Side-chain changes in a minibinder against an Erwiniaceae flavin reductase-like protein

The starting design is a 63-residue minibinder of two helices joined by a loop. It lies across several strands and a short helix of its target, a flavin reductase-like domain-containing protein from Erwiniaceae.

Target sequence: MTRNAFIHALESGVTGINIIATAGSAGRAGAVVDTLTSVSADRKLLMICLHRDHPLCPIIEENRRFSINVLSEMQKPIAQAFSGPDAQKEGFERGHWTESAAGNLLLHGAIAGFDCQLYHQLALDSHVLLVGEVQTVHRHPGMPLAKQARHYVLIQRDQP

Starting design: MDEFESEFERFQKLKQAMQKEVKEKIEKEFKKKGFSDEEIQQFLAAADKIANKIAAKMLAEQN

The predicted pose of the binder on its target:
């Protein structure tokens, strides 16, 4: 193992798997993200972070919108497609995507879908913080797709 | 200093630099728009939750 013990310890927690997607005048694009957090429930704001050179950054900036799709355990192939070669073709072909009223692409079967307008973009030296204002939320029953220590893991609910 | 302590110091420096930059930009931009101090703290708290993940990714990219 070439990784140091400190970074390995930081990765010990369980992380859900999300797909950010955008569509509009700059075209469609998508990627796996794991930096989603809530900013304000009252204002319906979410925040994500991308490396400043990420190809999605200029596309989202032009489209002024994005969706966040929280994957179910049954959607691992979609996450793998967006993480592999030819991601933009394979990721969108592997899933069933529909256009929302706001013009975003939403993934059918995701346990949560956040249909967002771009509220703020905050450029840092190495990263961009994207704040989305949630227009609508979509829900689907299911167990979440998850990773722990870079491995896909199964989540089982505690006793009924 | 052993390798673990050096990595921890690098992690903390990366995280603190990001936190400082975020705080300065959020306070400047959001004060001009009339956001309350409480609302600004909500944005800063959200950014702190992300900062650990980003600092870890930046450290891993250096190795």

The binder's first helix runs from the target's Phe6 and Leu10 to the stretch between His120 and Leu129. Its loop lies beside target Arg43 and Tyr119, and its second helix crosses Val39, Met47 and Cys49 to reach Asp34.

All structures and outcomes here come from computational prediction, and none has been measured in an assay. Each candidate is compared with the parent sequence, meaning the best design up to that point. Changes always refer to binder residues.

1. Gln42→Asn/Lys57→Arg, both in the second helix, is predicted to be advantageous. Gln42 only grazes the target's Val39 and Ser40, and the shorter Asn has no lasting contact in this model. Arg57 keeps the salt bridge that Lys makes with target Asp34, and its broad guanidinium group may suit the carboxylate better. Neither change is tested alone, so the credit cannot be divided. Both enter the parent sequence.

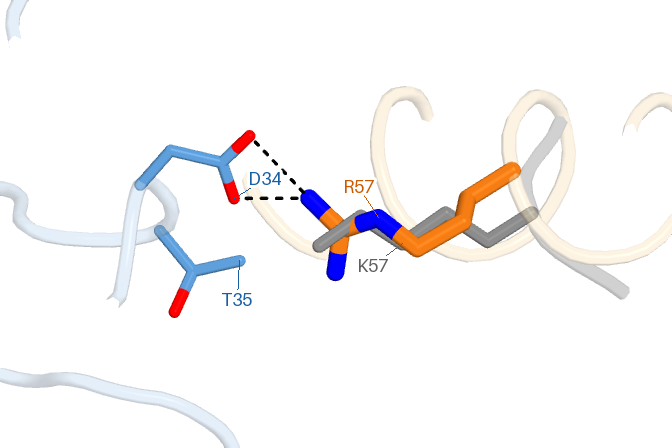
Lys57→Arg beside Asp34 and Thr35, with the old side chain in gray, the new one in orange and target residues in blue. Throughout, dashed lines are the polar contacts of just the one model drawn; a bond that most other predictions lack is treated as absent in the text.

2. Phe4→Tyr, near the start of the first helix, is predicted to be tolerated. Phe4 rests against the target's Met1 and Phe6, whereas Tyr touches only Met1. This ring's contact with Phe6 seems dispensable, but the added hydroxyl brings no benefit and the parent sequence stands.

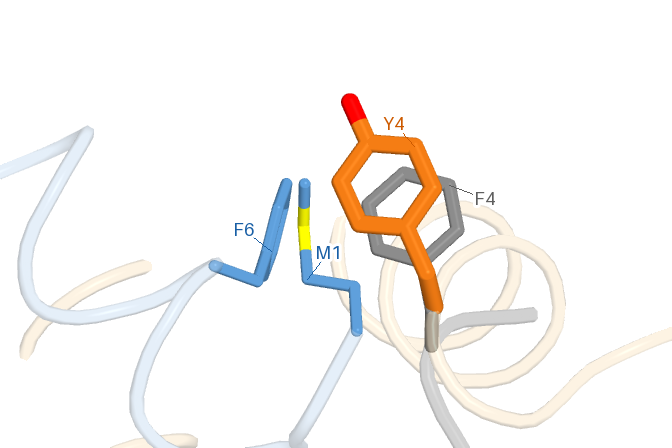
Phe4→Tyr with target Met1 and Phe6.

3. Glu7→Asp/Glu21→Asp shortens two acids in the first helix and gives a predicted loss. Asp7 preserves the contacts with target Arg3 and Phe6, including the salt bridge to Arg3. Asp21 still touches target Leu124, but gives up the hydrogen bond to the backbone of Asp125 while sitting near its negative charge. That lost bond is a plausible cause, although Asp also favors helices less than Glu at either position.

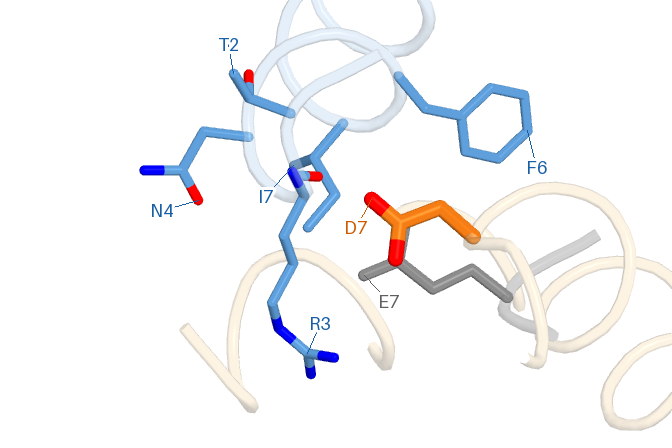
Glu7→Asp among target residues including Arg3 and Phe6.

4. For Ala56→Thr, in the second helix, the prediction is neutral. Both residues lie against the target's Leu10. There appears to be room for a small branched side chain, but no reward for it, and Ala is retained.

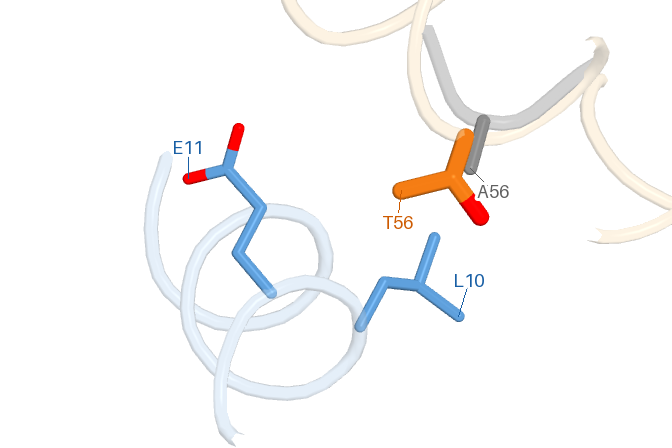
Ala56→Thr next to target Leu10 and Glu11.

5. Glu7→Ala is predicted to be tolerated. Ala still touches target Arg3, but loses both the salt bridge to it and the contact with Phe6, while binder Leu59 settles against target Phe6 and Ile7. Either the bridge contributes little or this rearrangement compensates. The result also points suspicion toward Asp21 in candidate 3, without proving the case. The parent sequence keeps Glu7.

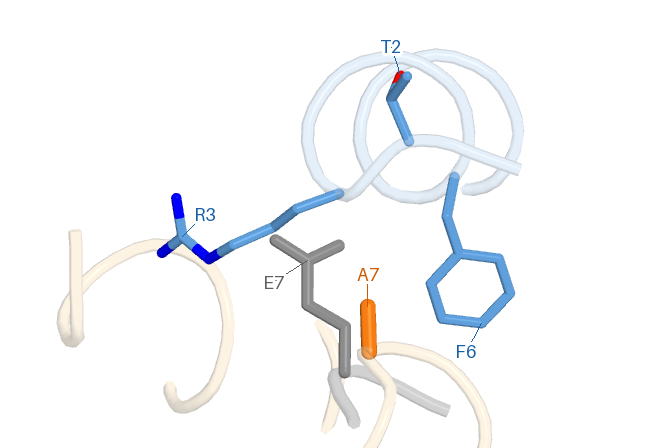
Glu7→Ala with target Thr2, Arg3 and Phe6.

6. Glu39→Asp, early in the second helix, is predicted to be damaging. The salt bridge to the target's Arg43 survives, so the local contacts offer no clear explanation. A shorter acid may have to draw the helix out of position to reach its partner, which would fit the loss of the contacts between binder Glu29 and target His120 and between binder Phe30 and target Tyr119.

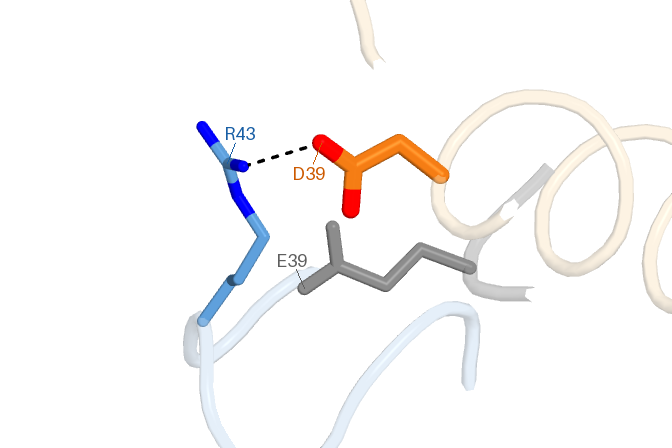
Glu39→Asp beside target Arg43.

7. Arg57→Pro brings a large predicted loss. The salt bridge to target Asp34 disappears, and Pro finds no steady partner in its place. Proline also lacks the backbone amide hydrogen that a helix needs, so the change probably harms the helix as well as the interface.

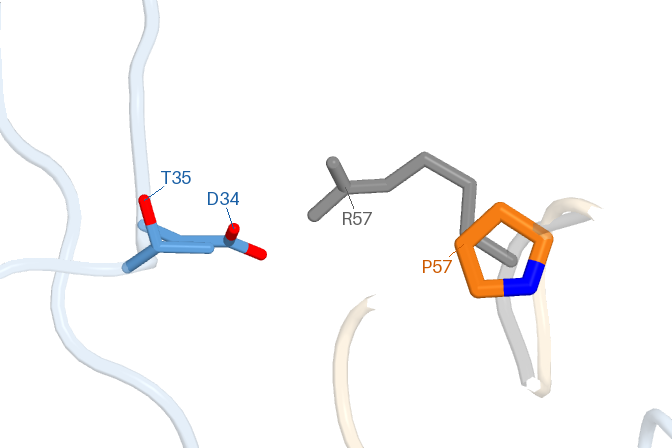
Arg57→Pro near target Asp34 and Thr35.

8. Arg57→Tyr is predicted to be damaging, though less so than proline. Tyr forms a hydrogen bond with the target's Asp34 in place of the salt bridge. A neutral donor appears to be only a partial substitute for a positive charge opposite this acid, and Arg57 stays.

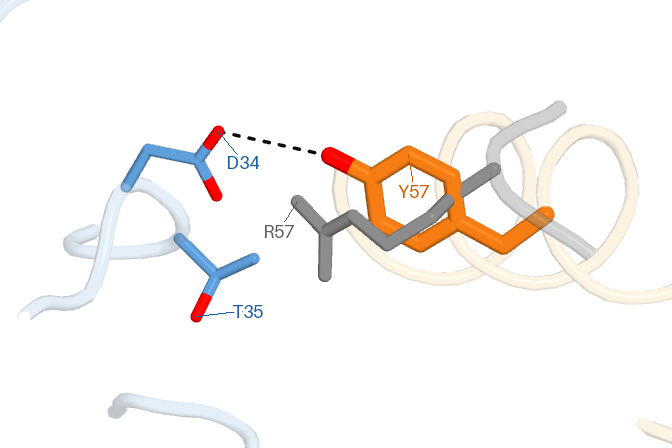
Arg57→Tyr with target Asp34 and Thr35.

9. Phe11→Leu/Glu21→His, both in the first helix, is predicted to be severely damaging. Phe11 lies against the target's Phe6 and Leu10, whereas the smaller Leu holds neither. His21 only brushes target Leu124 and Asp125 and lacks the backbone hydrogen bond made by Glu. The helix thus loses contacts at two separate sites, and either or both could account for the result.

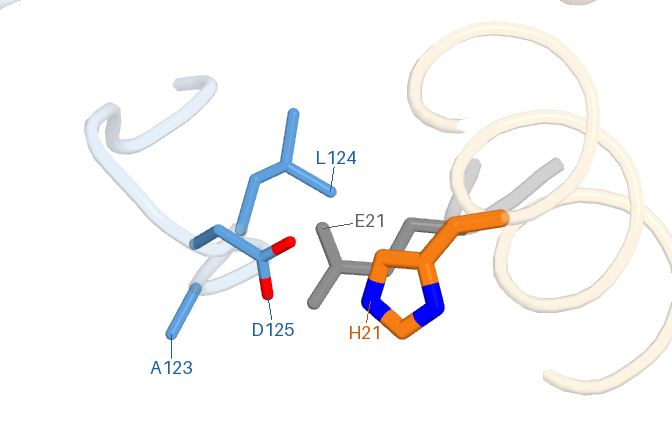
Glu21→His beside target Ala123, Leu124 and Asp125.

10. With Glu21→Val/Leu59→Arg, the predicted loss is large. Val21 keeps the contact with target Leu124 but has no side-chain group that can bond to the Asp125 backbone. Near the end of the second helix, Leu59 lightly touches target Phe6 and Ile7, and Arg brings a charge to this nonpolar patch while grazing only Ile7. Asp, His and Val at position 21 all forfeit the same hydrogen bond, which suggests that it matters, although each comes with a second change.

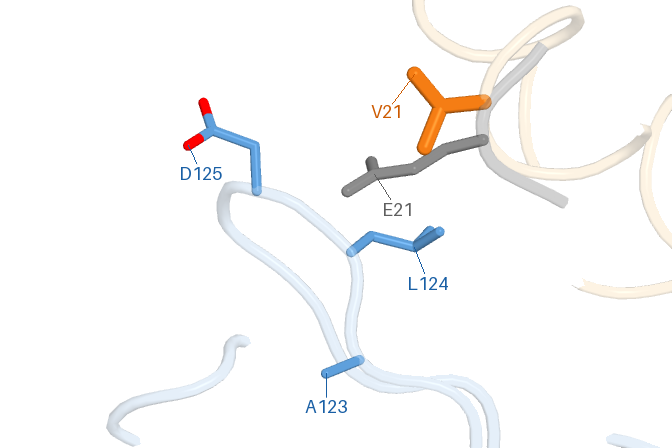
Glu21→Val with target Ala123, Leu124 and Asp125.

11. Lys33→Glu reverses a charge at the end of the first helix and is predicted to be damaging. Lys lies against target Tyr119, while Glu forms hydrogen bonds to Tyr119 and His120. Meanwhile binder Lys25, Phe30 and Ile50 lose contact with target Leu122, Tyr119 and Ile48, respectively. The new bonds may come at the expense of packing elsewhere.

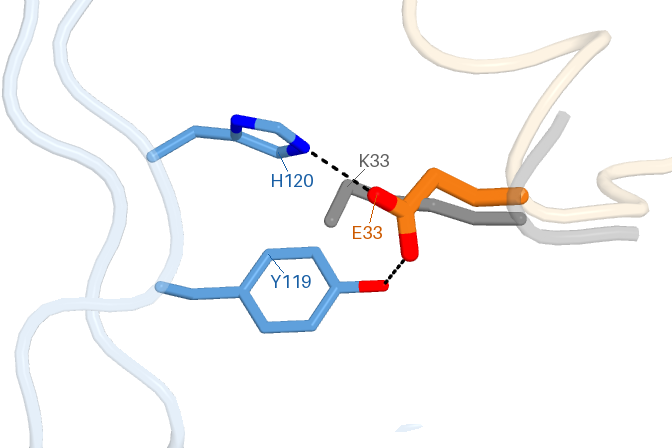
Lys33→Glu beside target Tyr119 and His120.

12. Val22→Arg/Glu29→Lys, in the first helix, produces a large predicted loss. In the parent sequence, Val22 sits against the target's Leu124 and Leu129, and Glu29 against His120. The candidate cannot be placed reliably on the target, so its contacts are unknown. A long, charged Arg is probably a poor fit between two leucines, but the charge reversal at position 29 may also contribute.

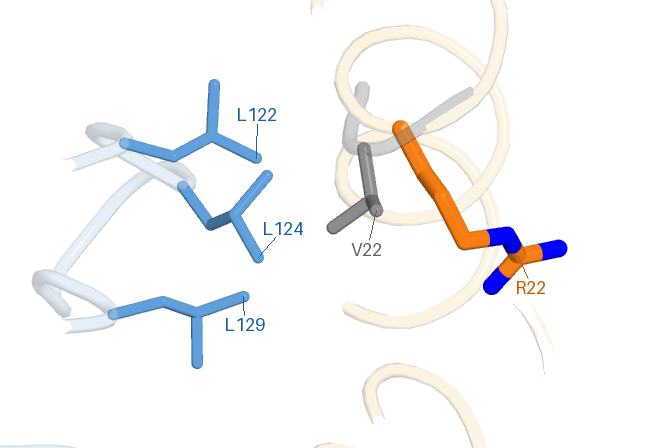
Val22→Arg with target Leu122, Leu124 and Leu129.

13. Phe35→Glu, in the binder's loop, is predicted to be advantageous. Phe rests against target Arg43, Leu45 and Tyr119. Glu instead forms a salt bridge with Arg43 and hydrogen bonds with Tyr119 and His120, while binder Phe43 regains contact with Leu45. This polar cluster seems better served by an acid than by an aromatic ring. Glu33 reaches the same hydrogen-bond partners in candidate 11, so the added pairing with Arg43 may be what distinguishes position 35. Glu35 joins the parent sequence.

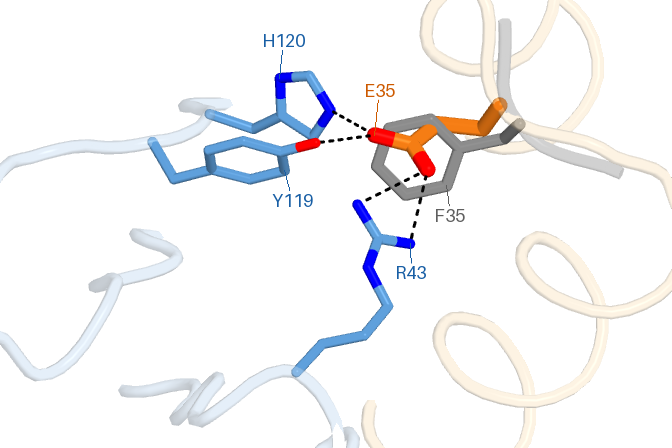
Phe35→Glu with target Arg43, Tyr119 and His120, the old binder superimposed on the new pose.

14. Lys25→Gln/Lys33→Glu removes two positive charges from the first helix and gives a predicted loss. Lys25 lies along target Leu122, donates a hydrogen bond to the Ala123 backbone and forms a salt bridge with Asp125, whereas Gln only skims this stretch. Glu33 trades packing against target His120 for a hydrogen bond to it. Because Glu33 is already unfavorable alone in the earlier parent sequence, the cost of Gln25 remains uncertain.

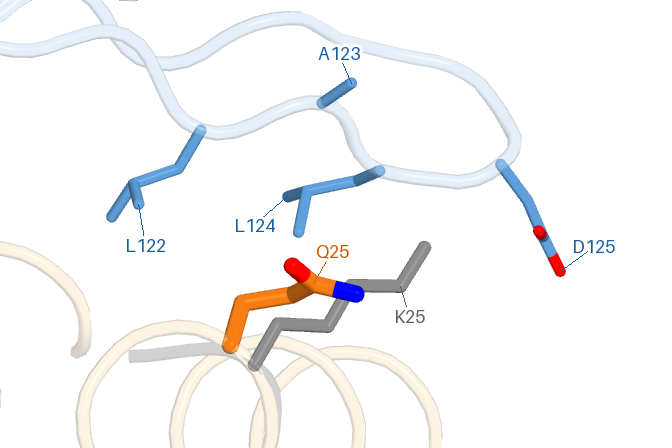
Lys25→Gln along target Leu122, Ala123, Leu124 and Asp125.

15. Glu61→Tyr, near the binder's C-terminus, is predicted to be tolerated. Neither side chain makes a lasting contact with the target, so the ring presumably has nothing to act on. The change is not carried forward.

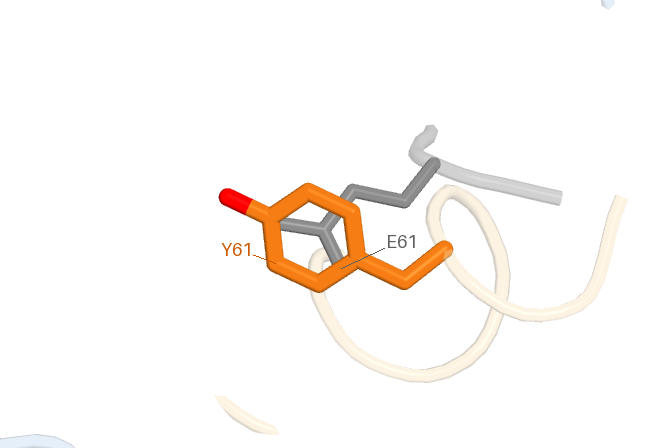
Glu61→Tyr, with the old binder superimposed on the new pose and no target residue near enough to draw.

16. Val22→Ala yields a predicted gain. Val touches the target's Leu124 and Leu129, while Ala touches only Leu124, so added contact does not explain the result. Ala favors helices more than the β-branched Val does, and its small size may let the first helix sit more comfortably. A tight space would also fit the outcome with Arg22 in candidate 12. Ala22 enters the parent sequence.

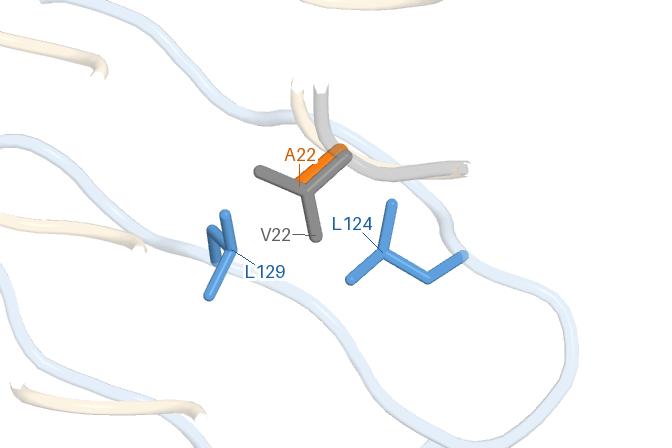
Val22→Ala beside target Leu124 and Leu129.

17. The predicted effect of Gln62→Met, at the end of the second helix, is neutral. Neither residue engages the target steadily. Binder Ile50 picks up a contact with target Leu129, but without apparent benefit, and Gln62 is kept.

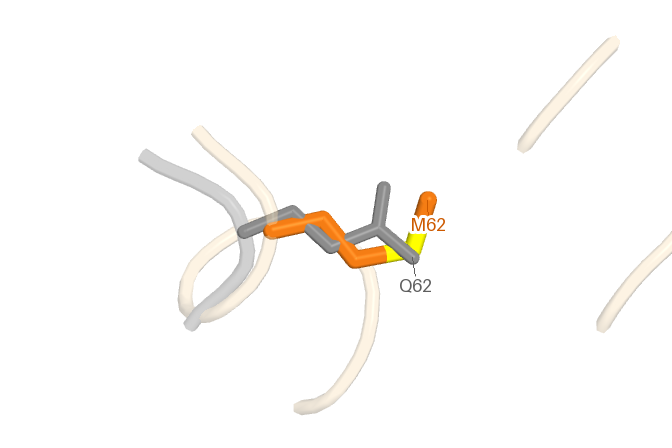
Gln62→Met, with no target residue near enough to draw.

18. Phe4→Tyr/Ile26→Phe, both in the first helix, is predicted to be damaging. Tyr4 leaves target Phe6 and only grazes Arg3. Ile26 touches target Leu122, and the larger Phe reaches Met47 and Leu129 as well. However, binder Phe30 loses its contact with Leu122, and Lys33 and Glu35 lose theirs with His120. Since Tyr4 is tolerated alone in an earlier parent sequence, crowding by Phe26 is the likelier cause.

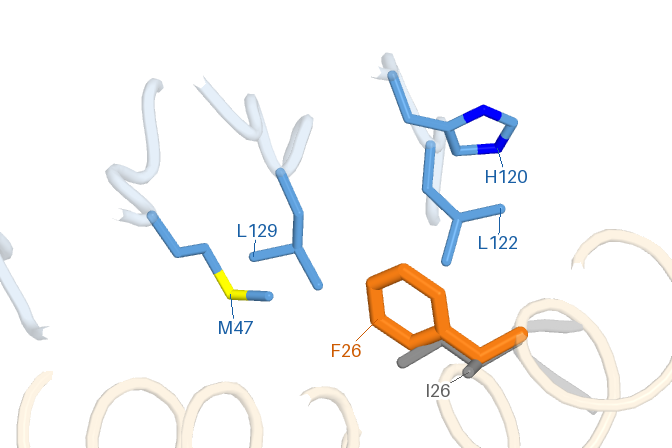
Ile26→Phe among target Met47, His120, Leu122 and Leu129.

The best design overall is candidate 16, which carries Val22→Ala/Phe35→Glu/Gln42→Asn/Lys57→Arg. It shows a large predicted gain over the starting design, and its interface is modelled with confidence.

Final design: MDEFESEFERFQKLKQAMQKEAKEKIEKEFKKKGESDEEIQNFLAAADKIANKIAARMLAEQN

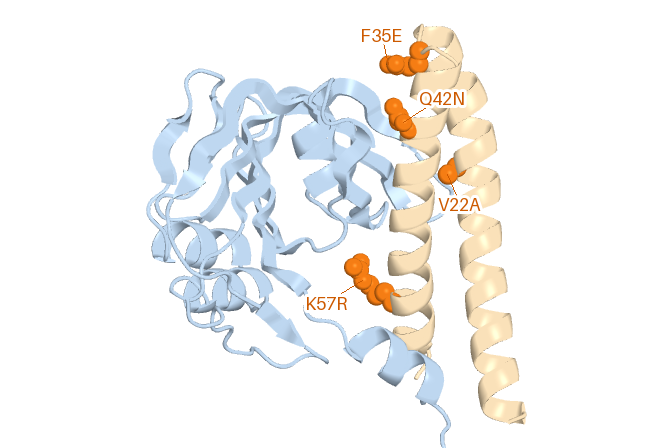
The final complex, with the target in pale blue, the binder in pale orange and side chains that differ from the starting design as orange spheres.

For this target, the predictions favor a nonpolar center flanked by well-matched polar groups. Binder Phe43, Ala46, Ile50 and Ile54 cover the strand surface around target Val39, Met47 and Cys49, though these positions are never varied. Binder Phe8 and Phe11 meet target Phe6, with Phe11 also reaching Leu10. Against the target's Leu122 and Leu124, modest size is preferred, with Ala at binder position 22 and probably Ile at 26.

Around this center, the predictions favor Glu at binder positions 35 and 39, facing target Arg43, and a positive side chain at 57, facing Asp34. They favor Lys over Glu at 33. Less certainly, they support keeping Glu21 and Lys25, which bond to the backbone of target Asp125 and Ala123. Positions 4, 7, 56, 61 and 62 accept the single changes tried, without predicted gain.

The changes to avoid are proline or a neutral residue at 57, a shortened acid at 39 and an acid at 33. Results from paired changes also argue against a smaller side chain at 11, bulk at 22 or 26, and positive charge at 29 or 59. Additional contacts appear unhelpful when they displace packing that the binder already has.